A Nanobody Against a Minor Tail Protein of Anaerotruncus colihominis

The starting design was a nanobody modelled against strands and an adjoining loop of a minor tail protein from Anaerotruncus colihominis. All structures and binding outcomes here were computed, not measured.

Target: MGFETFTKGMQDANEVLNRNFAAVETQLSSKAGAEPPQKFELPLAEGWTKYQQPYYQRNAFGEVTIWGSVKKDSAIGRGDVITTLPKGFWPPAPFETPAMKFVDGAPTAVMVFVHGNGQISTSATTSTGSAALSFIITYAGQ

Starting nanobody: QVQLVESGGGLVQAGGSLRLSCAASGSTGRYFFMGWYRQAPGKQRELVAAIILGVFIVYADSVKGRFTLSRDNAKNTVYLQMNSLKPEDTAVYYCNVFSDEAYWGQGTQVTVSS

Predicted complex (target, then binder):
Amino acid sequence: MGFETFTKGMQDANEVLNRNFAAVETQLSSKAGAEPPQKFELPLAEGWTKYQQPYYQRNAFGEVTIWGSVKKDSAIGRGDVITTLPKGFWPPAPFETPAMKFVDGAPTAVMVFVHGNGQISTSATTSTGSAALSFIITYAGQ
Amino acid sequence: QVQLVESGGGLVQAGGSLRLSCAASGSTGRYFFMGWYRQAPGKQRELVAAIILGVFIVYADSVKGRFTLSRDNAKNTVYLQMNSLKPEDTAVYYCNVFSDEAYWGQGTQVTVSS
């Protein structure tokens, strides 16, 4: 953001002030009018389908939120990739966060791993299909 | 050490309604899963409806549009309103919650006559 500078004894200082305030107003209008974040359907890897439609979004502050419920048509293996997020939604560093596994057995806590390349994988395992995973994941985007 | 108190089961004619209730007590009051499973004779236990992570409400396809799950957070109670009941809804309905581990209710019989 660049503004014109003032100097002592400057002629037409009112015009410089007016231009600088116009520049501030323009910048504030673009920020103050920021739209609510658009949510996008989470792109699911082969074998995964929605249980409750999952979404991802990035807000005006750069916070990414990913939420929903997914299921797999076959047994879940440790490290299975659920999704790969597009660039612009990747975390600054990889991390783990809890998720709930449910459906064909008692609900349990499991981990999901958010990778630096936008992949999300799970520590969950099942011997047969029909389990679902529910998650709410949030982080500061790059 | 979570205790679950279930109520509301019984016998009803097809097309009728029932409301199941499950009150949870004996934990710090944070439940990451609260819901209902059911098991008919000779069949596997199946999820009916649940509130997950405090925000997601999910339903089995067979009950969507007919059953409504709700929660009273102040009472740690989950309710299942079952409308337009069908004979295939006949089962033992189990309340299930997750806090530090999963806890199950004793089950309540729902019988829907044709």
């Amino acid at each position: 953001m660049g503004f014109e500078t003032f100097t002592k004894g400057m002629q037409d200082a009112n015009e410089v002030l007016n231009r600088n305030f116009a520049a501030v107003e323009t910048q504030l209008s673009s920020k103050a009018g920021a739209e609510p974040p658009q949510k996008f359907e989470l792109p699911l890897a082969e074998g995964w389908t929605k249980y409750q439609q999952p979404y991802y979004q990035r807000n005006a502050f750069g916070e990414v939120t990913i939420w929903g419920s997914v299921k797999k048509d076959s047994a879940i293996g440790r490290g299975d990739v659920i999704t790969t997020l597009p660039k612009g939604f990747w975390p600054p560093a990889p991390f783990e966060t809890p998720a709930m596994k449910f459906v064909d057995g008692a609900p349990t806590a499991v981990m999901v791993f958010v990778h630096g390349n936008g992949q999300i994988s799970t520590s969950a395992t099942t011997s047969t299909g029909s389990a679902a995973l529910s998650f709410i994941i949030t982080y500061a985007g790059q | 050490q979570v205790q679950l108190v279930e109520s509301g089961g019984g016998l009803v004619q097809a097309g009728g309604s029932l409301r199941l209730s499950c009150a949870a007590s004996g934990s710090t009051g944070r439940y990451f899963f609260m819901g209902w499973y059911r098991q008919a004779p000779g069949k596997q236990r199946e999820l009916v409806a649940a509130i997950i992570l405090g925000v997601f409400i999910v339903y089995a396809d067979s009950v969507k549009g007919r059953f409504t799950l709700s929660r009273d957070n102040a009472k740690n109670t989950v309710y299942l309103q079952m409308n337009s009941l069908k004979p295939e809804d006949t089962a033992v309905y189990y309340c299930n919650v997750f806090s530090d581990e999963a806890y199950w209710g004793q089950g309540t019989q729902v019988t829907v006559s044709s």

Numbering runs sequentially along each chain, not by an antibody scheme. The binder's CDR2 lay across target Y51, Q52, W67, M100 and I136. Binder F33 in CDR1 touched target F102 and P107, CDR3 reached M100 and P107 through A109, and framework Y37 hydrogen-bonded to the target's G105 backbone.

The first step changed F to V at position 98 in CDR3, and the variant was predicted to bind worse. The phenylalanine had covered target M100, P107, T108 and A109, whereas the variant could not be placed reliably. Valine was probably too short to span that patch, and the start remained the running best.

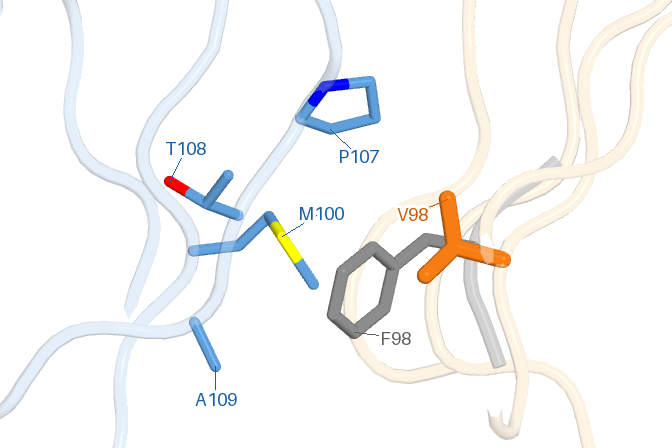
F to V at position 98 near target M100, P107, T108 and A109, with the old side chain gray, the new orange and the target blue. The close-ups each come from a single predicted structure, whose polar contacts are dashed; only those that persist from model to model count as bonds in the text.

F to L at position 56, within CDR2, favored predicted binding. Leucine kept target W67 and I136 but gave up G68 and F135, while binder V58 gained target F102 and binder L53 lost S134. A smaller hydrophobe may have let the loop settle better. This variant became the running best.

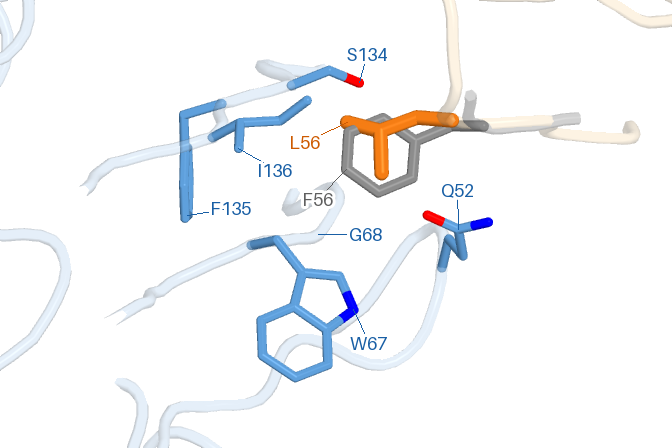
F to L at position 56 near target W67, G68, F135 and I136.

Under N to H at position 96 with F to S at position 98, predicted binding was severely impaired. Both original residues had touched target P107, and no dependable pose emerged. Losing the ring at 98 was again a plausible cause, though histidine may have contributed.

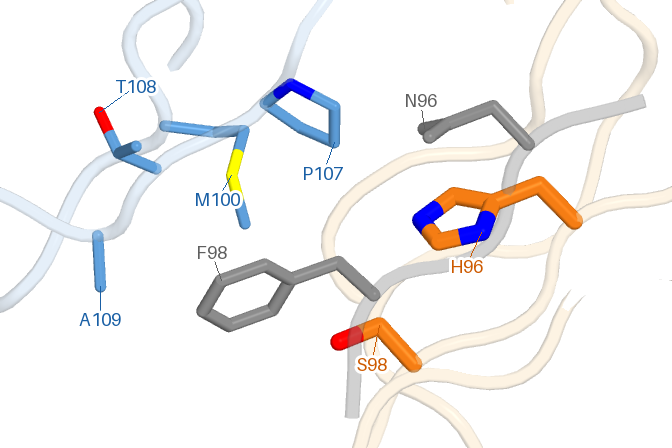
N to H at position 96 and F to S at position 98 near target M100 and P107.

Judged against the running best, F to L at position 32 with L to K at position 56 gave a far looser predicted hold. Binder F32 had only grazed target M100, but L56 had rested on W67 and I136. A charge probably suited those nonpolar neighbors poorly, although the variant's placement was too uncertain to tell.

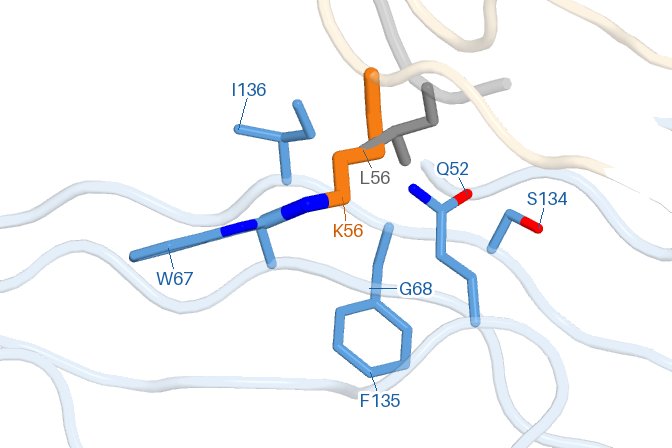
L to K at position 56 near target W67 and I136.

The substitutions L to P at position 56 and V to F at position 58 sharply reduced predicted affinity, leaving no trustworthy pose. Proline could have distorted CDR2, or phenylalanine could have crowded target Y51, Q52 and F102, where valine had fitted.

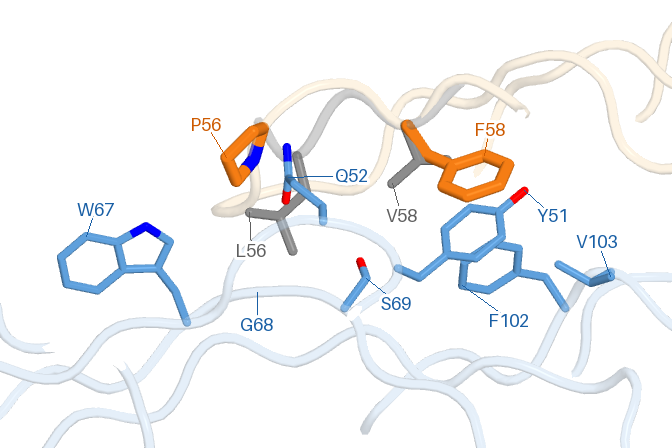
L to P at position 56 and V to F at position 58, laid onto the earlier pose near target Y51, W67 and F102.

The binder with Y to V at position 59 and A to P at position 102 was a comparable predicted hit. Position 59 lost a faint contact with target Y51, position 102 shifted from target P107 to A106, and binder L56 gained G68, S134 and F135. The running best was retained.

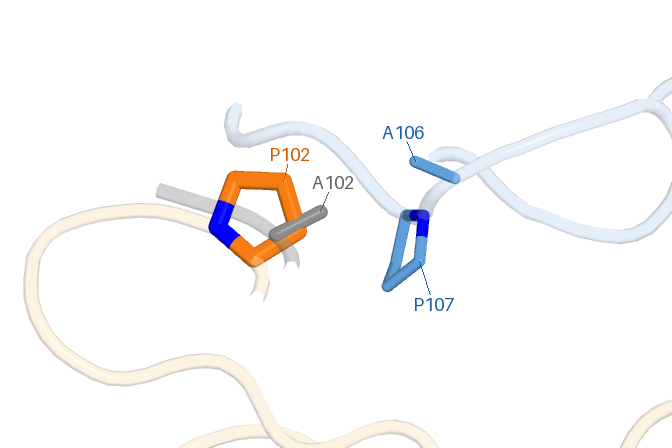
A to P at position 102 near target A106 and P107.

With F to W at position 33 and I to Y at position 57, the variant was expected to bind worse. Tryptophan still touched target F102 and P107, and tyrosine kept the backbone hydrogen bond to Q52. Despite gains elsewhere, binder F98 lost target T108 and binder A102 lost P107, suggesting that added bulk nudged CDR3.

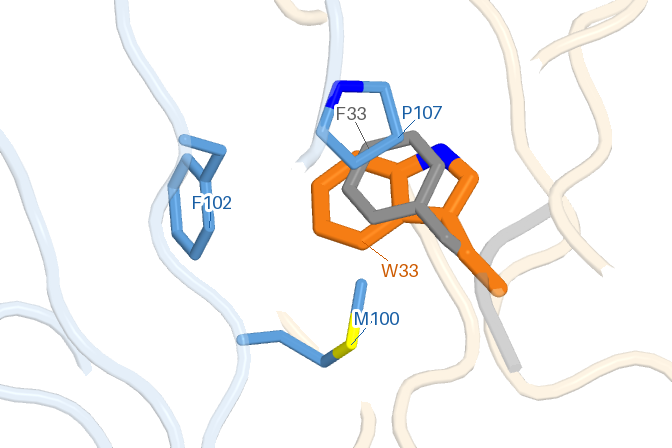
F to W at position 33 near target M100, F102 and P107.

L to I at position 56 with I to V at position 57 had a neutral influence on predicted binding and was not kept. Isoleucine traded target W67 for G68 while retaining I136, and binder V58 lost Q52. Valine preserved the hydrogen bond to target Q52, which needed only the binder's backbone.

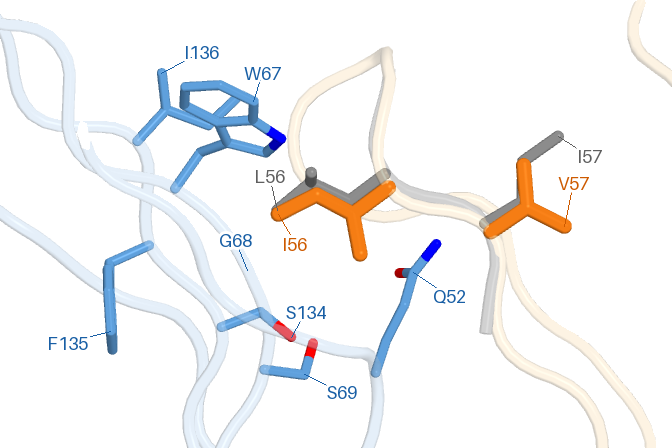
L to I at position 56 and I to V at position 57 near target Q52, W67, G68 and I136.

Predicted binding improved under F to Y at position 32 with L to F at position 53. Position 32 still only brushed target M100. The ring at 53 exchanged target F135 for A99 while keeping M100 and I136, and binder F33 gained M100. Fuller burial of that methionine may have helped. Both substitutions entered the running best.

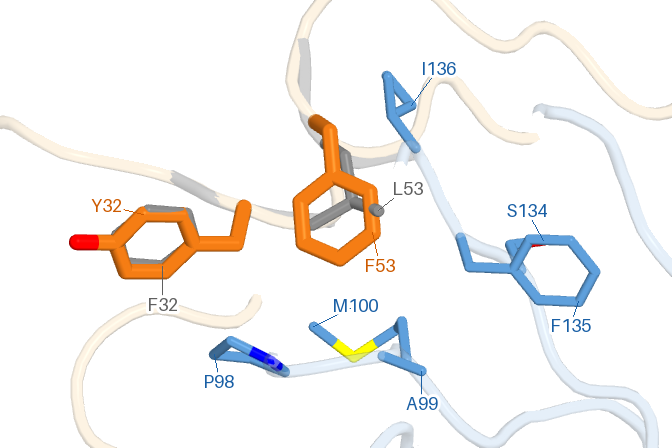
F to Y at position 32 and L to F at position 53 near target A99, M100 and I136.

Against this running best, I to L at position 52 with L to F at position 56 loosened the modelled hold. Binder L52 kept target M100, F102 and S134, but F56 swapped I136 for Q52, and binder F33 lost M100. This agreed with the earlier preference for leucine at 56, without isolating it.

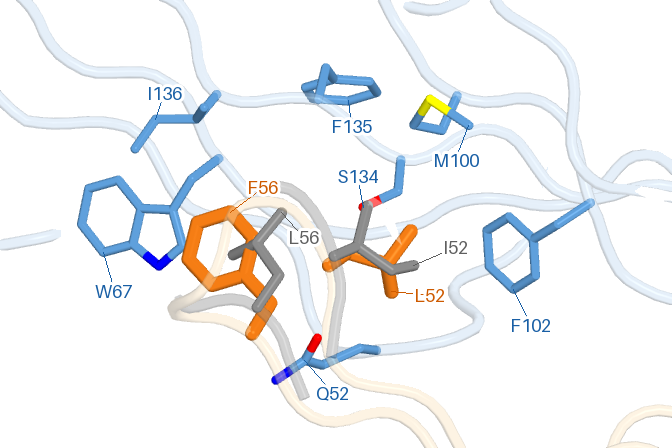
I to L at position 52 and L to F at position 56 near target Q52, W67, M100 and I136.

Changing I to T at position 57 and F to M at position 98 reduced predicted affinity. Threonine made only slight contact with target Q52, without the earlier backbone hydrogen bond. Methionine reached the same target residues as phenylalanine, though perhaps less snugly than a flat ring.

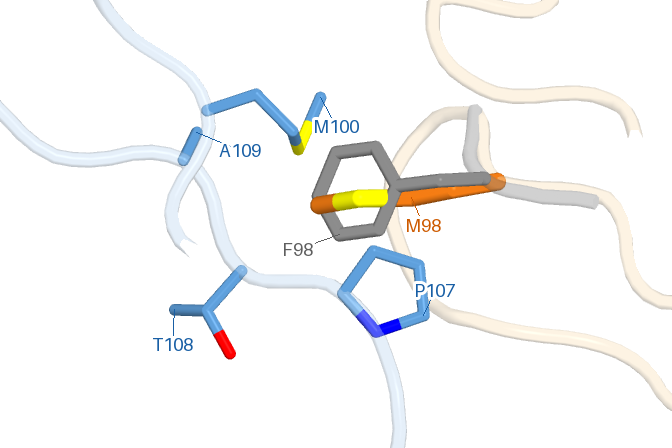
F to M at position 98 near target M100, P107, T108 and A109.

The binder with D to G at position 100 and A to N at position 102 was a stronger predicted hit. Position 100 had no lasting target contact either way. Asparagine kept alanine's contact with target P107 and added a hydrogen bond to its backbone, while binder Y37 also gained P107. That bond was a plausible cause, though glycine may have eased the loop's shape. Both were carried forward.

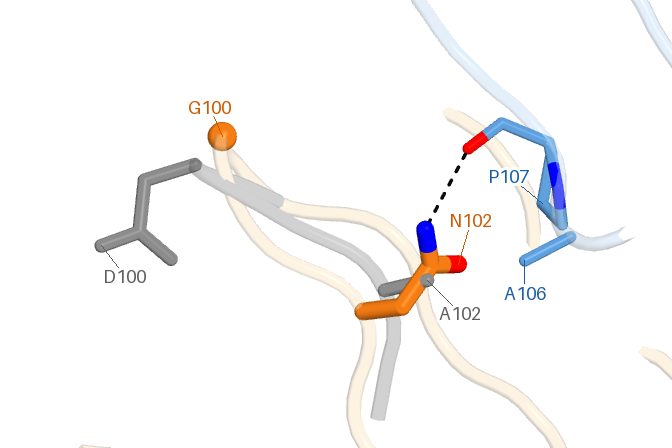
D to G at position 100 and A to N at position 102 near target A106 and P107.

After Y to M at position 32 and V to I at position 58, the variant was predicted to bind about the same. Methionine settled against target M100, and isoleucine touched Q52 as well as Y51 and F102. The closer contacts brought no net benefit, and the running best stood.

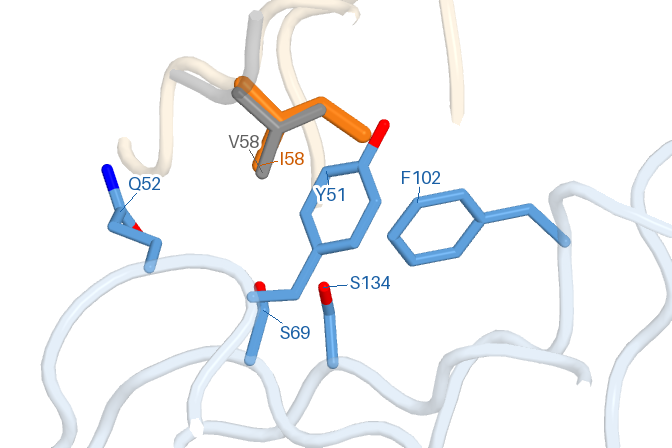
V to I at position 58 near target Y51, Q52 and F102.

I to V at position 57 with V to I at position 58 disfavored predicted binding. Valine made a backbone hydrogen bond to target Q52, which I57 had only skimmed in this comparison, and I58 again reached Q52. The contacts did not explain the decline.

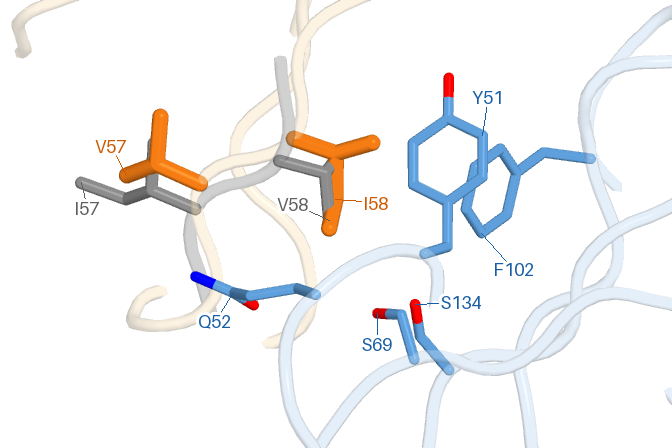
I to V at position 57 and V to I at position 58 near target Y51, Q52 and F102.

Modelled binding improved under Y to I at position 31 with Y to M at position 32. Neither residue at 31 engaged the target steadily, while methionine turned a glancing contact with target M100 into close packing. Since M32 had also appeared in a neutral pair, the credit belonged to the combination, which became the running best.

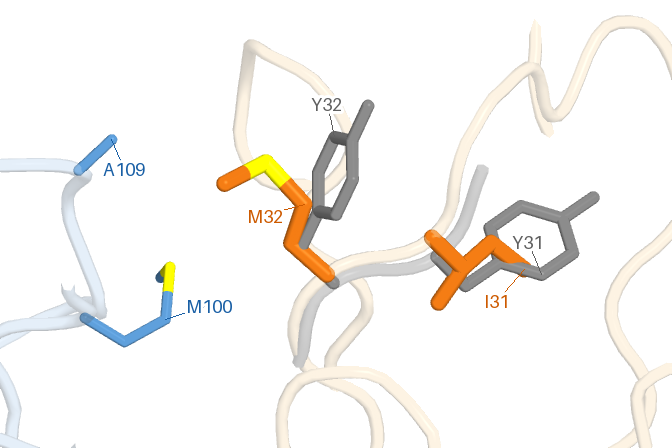
Y to I at position 31 and Y to M at position 32 near target M100 and A109.

Judged against it, Y to F at position 59 left the predicted hold neither firmer nor looser. A backbone hydrogen bond to target Y51 replaced a marginal contact, but the tyrosine hydroxyl appeared to matter little. The substitution was not kept.

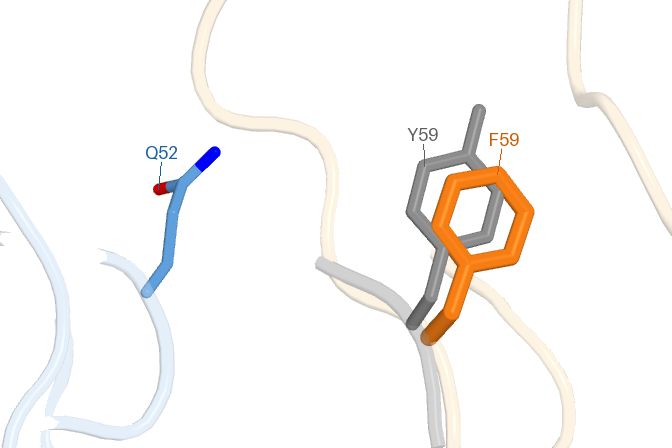
Y to F at position 59 near target Q52.

The substitutions V to L at position 58 and Y to E at position 59 reduced predicted affinity. Leucine added target S69 to its neighbors, but binder L56 lost W67, and glutamate, like tyrosine, hardly met Y51. Either extra bulk or the new charge could have been responsible.

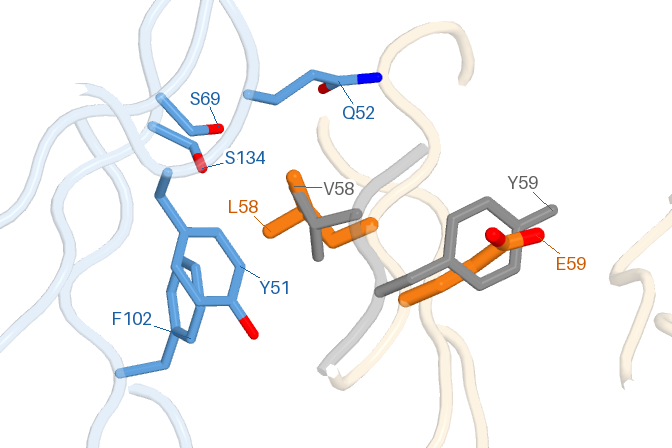
V to L at position 58 and Y to E at position 59 near target Y51, Q52, S69 and F102.

The binder with Y to L at position 59 and F to Y at position 98 was a comparable predicted hit and was not adopted. Leucine stayed at the fringe of target Y51, and binder L56 gained G68. Tyrosine covered the same patch as phenylalanine, consistent with a preference for an aromatic ring.

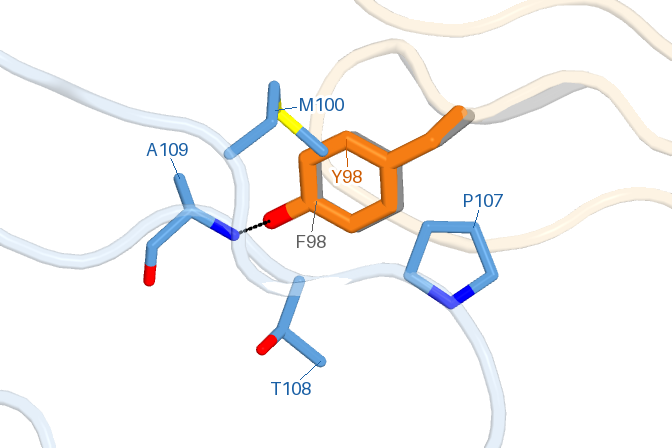
F to Y at position 98 near target M100, P107, T108 and A109.

The overall best design carried I31, M32, F53, L56, G100 and N102. It was predicted to bind far better than the start, with moderate confidence in its interface.

Final nanobody: QVQLVESGGGLVQAGGSLRLSCAASGSTGRIMFMGWYRQAPGKQRELVAAIIFGVLIVYADSVKGRFTLSRDNAKNTVYLQMNSLKPEDTAVYYCNVFSGENYWGQGTQVTVSS

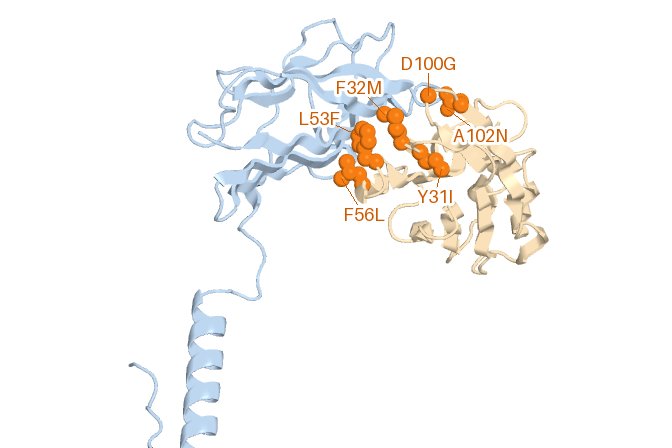
The final complex, with the target pale blue, the binder pale orange and side chains that differ from the start as orange spheres.

For this target, the predictions favored nonpolar cover around its M100, F102 and I136, supplied by binder M32, F33, I52 and F53. They favored an aromatic ring at binder position 98, a mid-sized aliphatic residue such as leucine at 56, and a compact valine at 58. Hydrogen bonds ran from binder Y37 and N102 to the backbone of target G105 and P107, from K64 to the Y51 backbone, and from the backbone of I57 to Q52. Binder position 59 tolerated several hydrophobic residues. The predictions argued against small side chains at 98 and, on the less direct evidence of paired substitutions, against charge or proline at 56 and extra bulk at 33 or 58.